Student: The target is an acyl carrier protein from Actinomycetes: MNTPWDSRFEALVMRHVELGRDGGLRPDDDLLSHGLDSIAIVELVVSLEETYGIEIPDERLSQQSFTTPGVLWSVVSGLLRPETSREGVA

The starting nanobody is: QVQLVESGGGLVQAGGSLRLSCAASGFVSSIRLMAWFRRAPGKEREFVAAINTTYDMTFYTDSVKGRFTISRDHAKNTVSLQMNSLRPEDTAVYYCAAYAVRRVGGVKILIDYWGQGTRVTVSA

Folding the sequences together gives this model.
């Protein structure tokens, strides 16, 4: 599976949803219909903040932010510190 | 470290309206979500509605959508539940909950706090 995220993001999201199929998390999976309720959303946000060392401000979050893994990852990845171990990466 | 006090419960006829309030005090800056749950006689506690602390992003269980509205007074750290078109099956003790972030040993954890509940009875 080629995804924009690492295995940590996938593991965290998969703890809170039941996709009912084999295979990994896809960018267009419907999270809200597969078990991601309001409390699970708060738990997931806290876990993502701790795992990636970020603070997600509430104004960066909306109902749409949790519709799919692709949208959620764009919020998380937009808050990551730039990689400092490699020069020349765009 | 967070205290929650509900008010506004009572007896109301079917089709009527009631407004619940929940006031939060103590370490309120750590709260990320406030919610209402209810427990009907002989049943387990179930989720009703929730609102986040900043953007007023709201969530509702299906059975109350279009009838109940959760809202927040940011200045007073109060959450309200406006309940319209009430039915006898809405009869329950309604509980306010707050979900707060704490750091324990350098790790963020989510802690829930609960009020004592306020009784709502909807007569046929």
């Amino acid at each position: 599976m080629n995804t924009p995220w690492d295995s940590r993001f996938e593991a965290l999201v998969m703890r809170h949803v039941e996709l009912g199929r084999d295979g990994g998390l896809r960018p267009d999976d419907d999270l809200l219909s597969h078990g991601l309720d309001s409390i699970a959303i708060v738990e997931l946000v806290v876990s993502l903040e701790e795992t990636y060392g970020i603070e997600i401000p509430d104004e960066r979050l909306s109902q749409q932010s949790f519709t799919t893994p692709g949208v959620l990852w764009s919020v998380v990845s937009g808050l990551l510190r730039p990689e400092t171990s490699r020069e020349g990466v765009a | 470290q967070v205290q929650l006090v509900e008010s506004g419960g009572g007896l109301v006829q079917a089709g009527g309206s009631l407004r619940l309030s929940c006031a939060a005090s103590g370490f309120v800056s750590s709260i990320r979500l406030m919610a209402w749950f209810r427990r009907a006689p002989g049943k387990e506690r179930e989720f009703v509605a929730a609102i986040n602390t900043t953007y007023d992003m709201t969530f509702y269980t299906d059975s109350v959508k279009g009838r109940f509205t959760i809202s927040r007074d940011h200045a007073k750290n109060t959450v309200s539940l406006q309940m319209n078109s009430l039915r006898p099956e809405d009869t329950a003790v309604y509980y306010c909950a707050a979900y707060a972030v704490r750091r324990v040993g350098g790790v963020k954890i989510l802690i829930d706090y609960w009020g004592q509940g306020t009784r709502v009875t909807v007569s046929a």

How does it sit?

Tutor: All the structures and effects here come from a prediction model and may not reflect real binding. Numbering runs sequentially along each chain.

The binder's L33, F37, F59, Y99 and L110 cover a largely hydrophobic helical stretch of the target, S38 to E43. Binder R32 and K108 form salt bridges with target E49, and R103 with E50. In CDR2, T54, Y55 and M57 lie along target D58, E59, S62 and Q63.

Student: Is the Y99->L mutant worth synthesizing if I want tighter binding?

Tutor: No, it is predicted to bind worse. Y99 in CDR3 rests against target I39, and with leucine the binder has no reliable placement. The smaller side chain may not replace the ring's contact in this design.

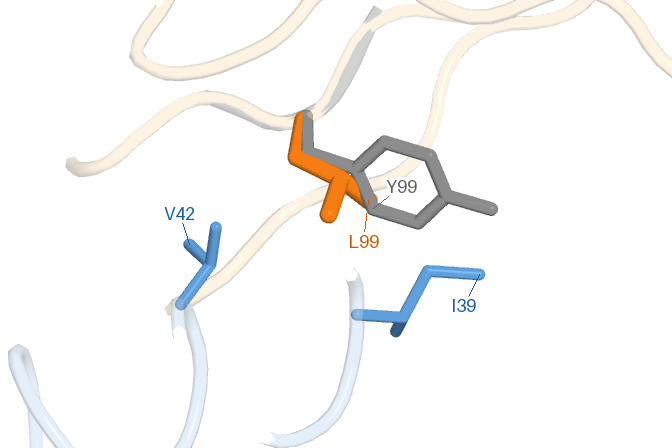
Y99->L near target I39 and V42, with the old side chain gray, the new one orange and target residues blue. Each close-up shows one of several predicted models, with close polar atoms joined by dashes; a bond that most other predictions lack is treated as absent in the text.

Student: What is the expected outcome of R32->W?

Tutor: Diminished binding is expected. This CDR1 replacement removes the charge that pairs with target E49 and adds a bulky ring. No dependable pose emerges to show what the ring touches.

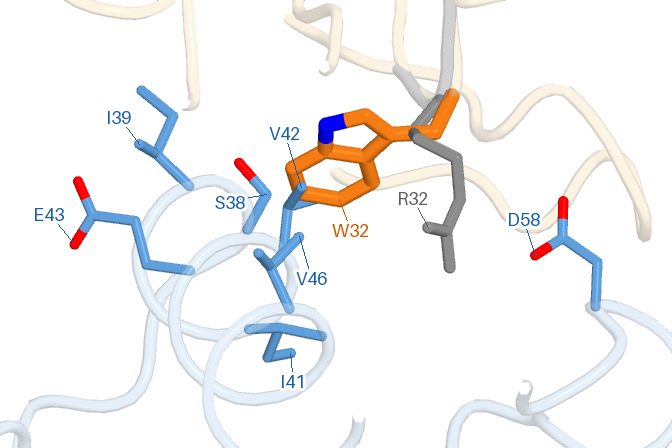
R32->W with target residues including I39, V42 and V46.

Student: Relative to the working design, still our starting sequence, is G106->K tighter or looser?

Tutor: Looser, by prediction. G106 in CDR3 only grazes target E50. Lysine could in principle pair with that glutamate, but the mutant's placement is too uncertain to support this.

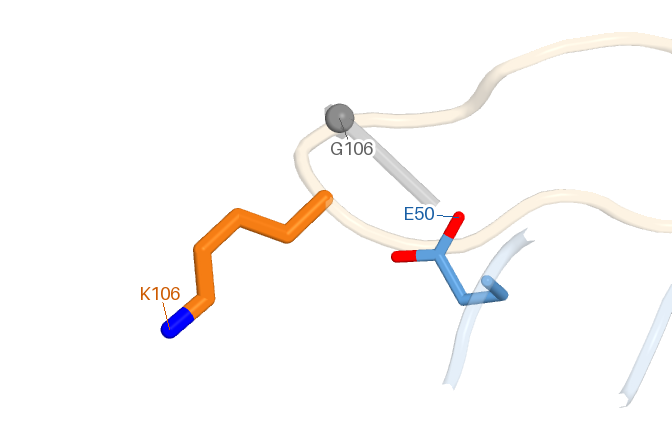
G106->K beside target E50.

Student: True or false: R32->F changes binding very little.

Tutor: False; predicted binding deteriorates. Phenylalanine cannot make the salt bridge to target E49, and the complex becomes poorly defined.

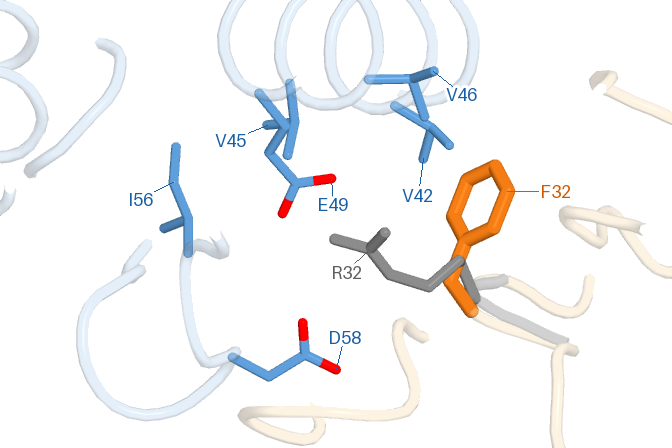
R32->F with target residues including V42, V46 and E49.

Student: True or false: A50->Y would outperform the working design.

Tutor: False, it is expected to underperform. A50 in CDR2 just brushes target S38. Tyrosine may be too large for that space, though there is no trustworthy pose to confirm crowding.

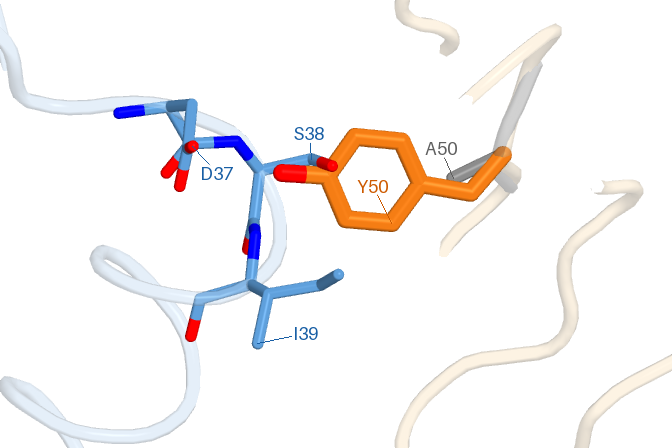
A50->Y near target D37, S38 and I39.

Student: What's the outcome of R32->N?

Tutor: A reduction in predicted binding, with no settled pose. Asparagine is short and neutral, so polarity alone apparently cannot replace the arginine that reaches target E49.

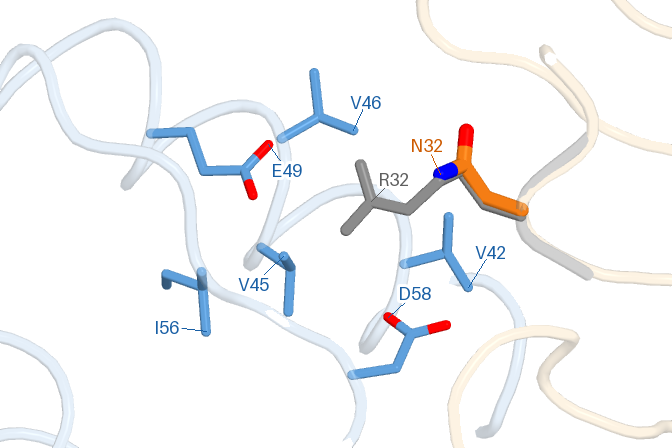
R32->N with target residues including V42, V46 and E49.

Student: Is K108->R worth making for tighter binding?

Tutor: No, the prediction is worse. K108 in CDR3 lies against target V46 and pairs with E49. Arginine keeps the charge, yet the placement becomes unreliable, so its broader tip may fit less well.

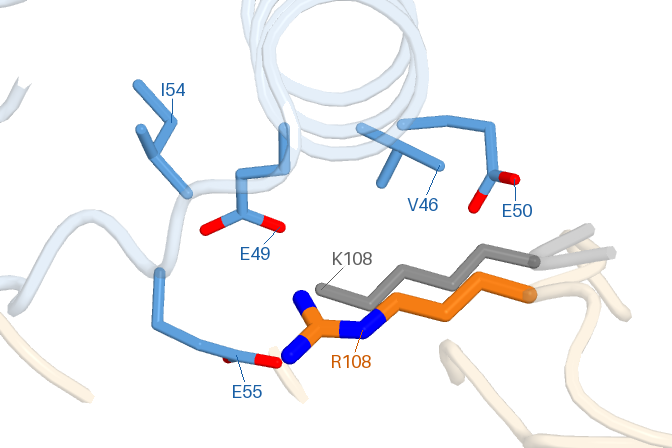
K108->R with target residues including V46, E49 and E50.

Student: What should I expect from G106->N?

Tutor: Probably diminished binding, according to the model. A neutral amide replaces the glycine at the edge of target E50, and no clear arrangement results.

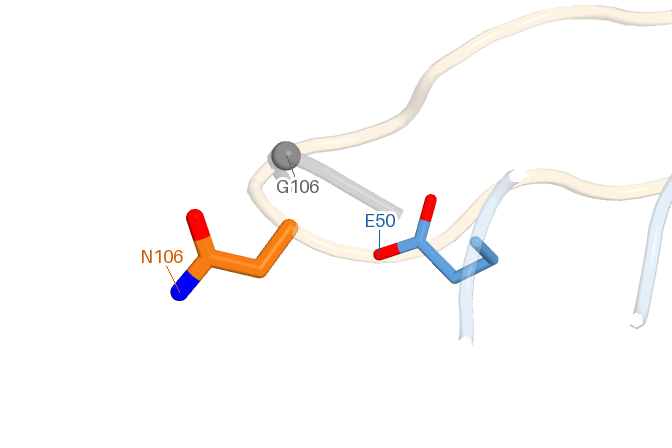
G106->N beside target E50.

Student: Is G106->D tighter or looser than the working design?

Tutor: It is computed to be looser, again without a firm pose. Aspartate might repel target E50, but positive and neutral replacements lose too. A likelier shared cause is that the loop needs glycine's small size or backbone freedom.

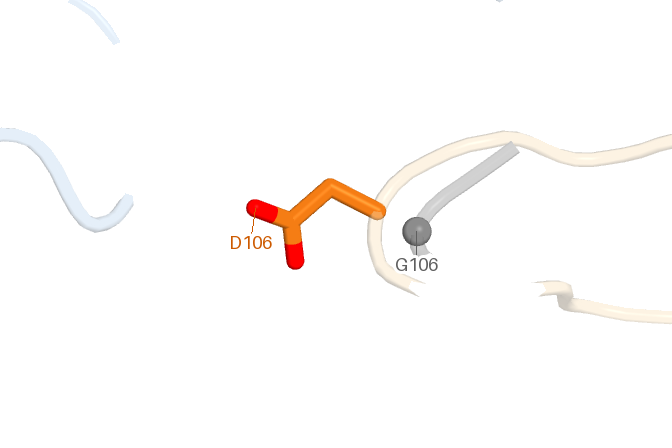
G106->D in close-up.

Student: True or false: L33->N makes little difference.

Tutor: False; modelled binding weakens. L33 in CDR1 nestles against target S38, I39 and V42. Asparagine's contacts are uncertain, but a polar amide is plausibly a poor partner for this mostly greasy patch.

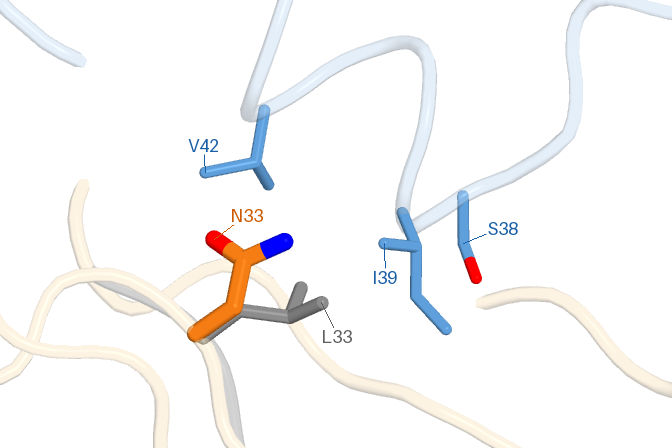
L33->N near target S38, I39 and V42.

Student: True or false: L110->P would beat the working design.

Tutor: False, it is predicted to fall short. L110 in CDR3 leans on target V42 and E43. Proline has less reach and constrains the backbone, either of which could explain why the mutant finds no convincing position.

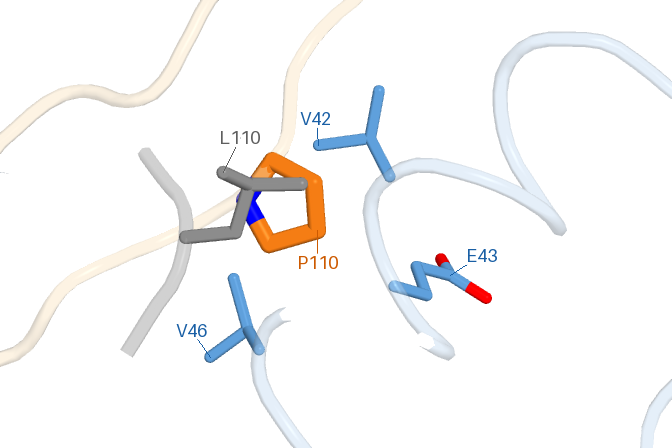
L110->P near target V42, E43 and V46.

Student: What's the outcome of Y55->I?

Tutor: A predicted improvement, so this becomes the working design. The CDR2 tyrosine lies against the acidic target residues D58 and E59, whereas isoleucine meets L61, S62 and F66. Its branched hydrocarbon probably suits that more hydrophobic site.

Other contacts shift too. Binder M57 trades target S62 for I41, and R103 gains a salt bridge to target E55. Framework F37 leaves target I39, and binder R32 loses its bridge to E49.

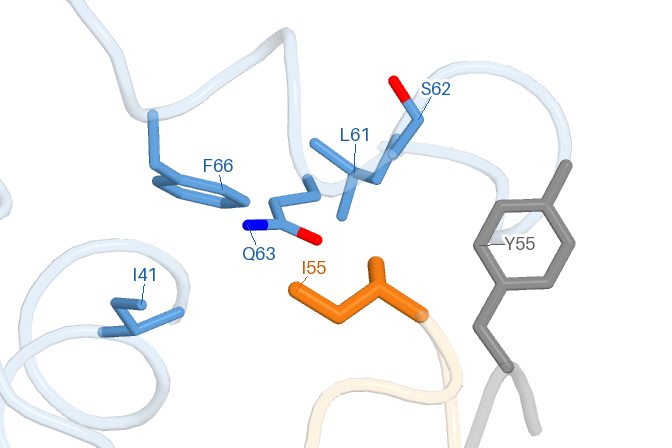
Y55->I among target I41, L61, S62, Q63 and F66.

Student: With I55 in place, is R32->L worth synthesizing?

Tutor: No, it is predicted to bind far worse. R32 now rests on target V42, which might seem a good partner for leucine, but the mutant cannot be placed reliably.

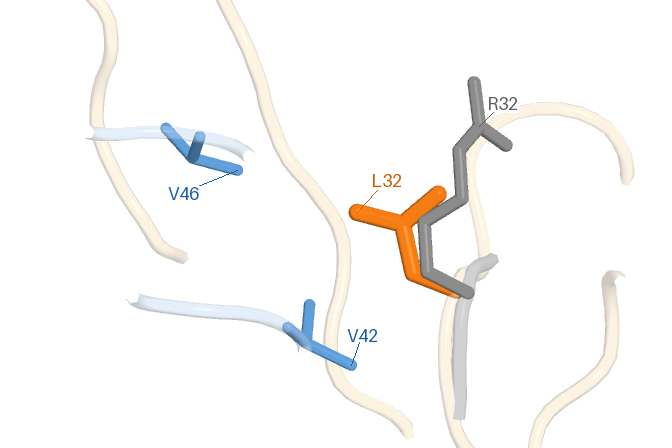
R32->L near target V42 and V46.

Student: What is expected of R32->W on this background?

Tutor: Greatly diminished binding in the model, and no secure pose. The bridge to target E49 cannot be the whole explanation, since the working design already lacks it. Every replacement here removes a positive charge, which may matter near this acidic target, but the V42 contact alone does not explain the loss.

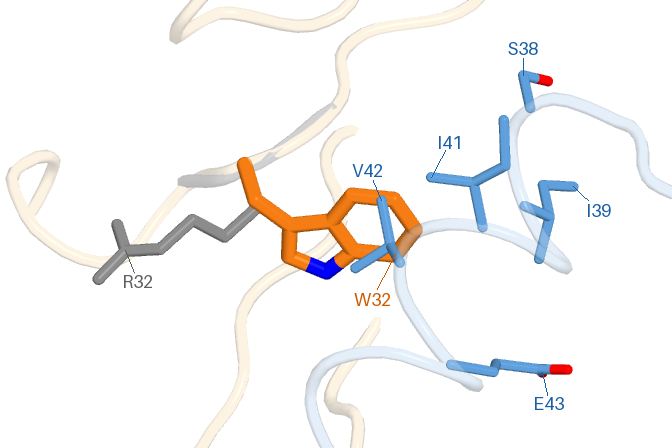
R32->W with target residues including I39, V42 and E43.

Student: Is F59->N tighter or looser than the working design?

Tutor: Tighter, as modelled, and it is kept alongside I55. In CDR2, phenylalanine touches target D37, S38 and I41. Asparagine gives up I41 but stays against D37 and S38, and hydrogen bonds to both the backbone and side chain of S38. An amide seems better matched to this polar spot.

Meanwhile, binder I55 picks up target I41, T54 reaches L61 and M57 reaches D37, while binder Y99 loses target I39.

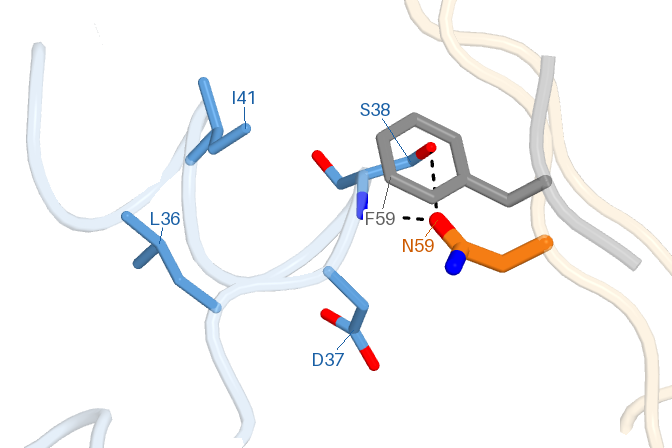
F59->N near target L36, D37, S38 and I41.

Student: True or false: on this working design, Y99->L changes binding very little.

Tutor: False; predicted binding improves, and leucine is kept. Y99 has no steady target contact here, whereas L99 settles against target V42. Binder N59 loses its packing against target S38 but retains the hydrogen bonds.

The same replacement loses in the starting design, where tyrosine touches target I39. Presumably, once that contact is gone, removing the ring costs little and leucine can add something.

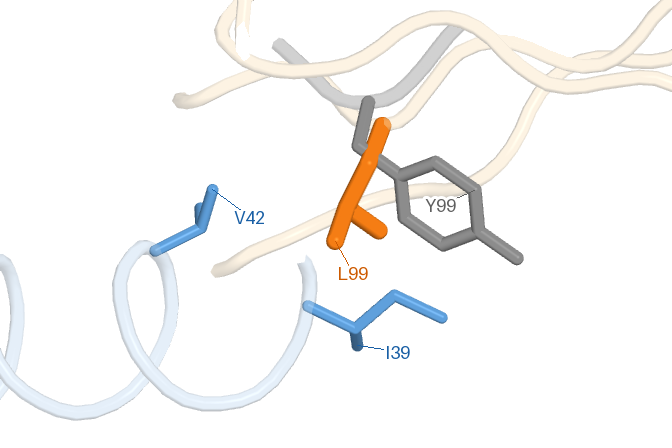
Y99->L near target I39 and V42.

Student: Which design is best overall?

Tutor: Y55->I/F59->N/Y99->L, which has a confidently modelled interface and is predicted to bind far better than the start. Its sequence is: QVQLVESGGGLVQAGGSLRLSCAASGFVSSIRLMAWFRRAPGKEREFVAAINTTIDMTNYTDSVKGRFTISRDHAKNTVSLQMNSLRPEDTAVYYCAALAVRRVGGVKILIDYWGQGTRVTVSA

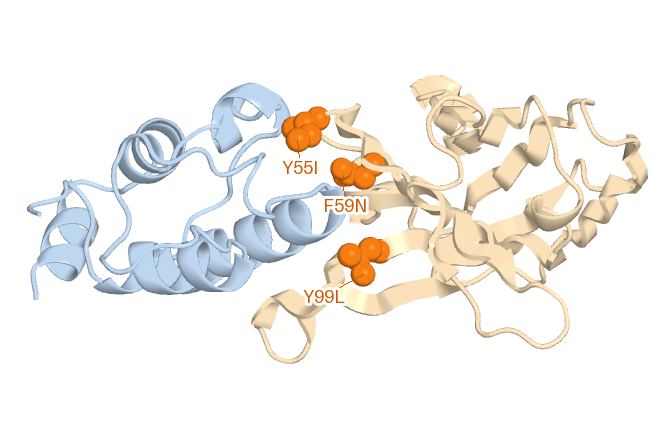
The whole complex, with the target pale blue, the binder pale orange and the Y55->I/F59->N/Y99->L side chains as orange spheres.

Student: So what does this target want from a binder?

Tutor: The predictions favor aliphatic side chains on its hydrophobic surfaces: binder L33, L99 and L110 around target V42, and I55 against target I41, L61 and F66, with binder M57 alongside. At target S38 they favor hydrogen-bonding amides, supplied by binder N52 and N59. The target's acidic E49, E50 and E55 are met by positive side chains, binder R103 and K108, with lysine preferred over arginine at 108.

They also favor keeping the binder's arginine at 32, alanine at 50 and glycine at 106. The things to avoid are an uncharged residue at 32, a polar one at 33, a large ring at 50 and proline at 110, although the reasons are inferred from uncertain complexes. Leucine at 99 is favored in the design carrying I55 and N59, so judge each replacement in the interface it will actually join.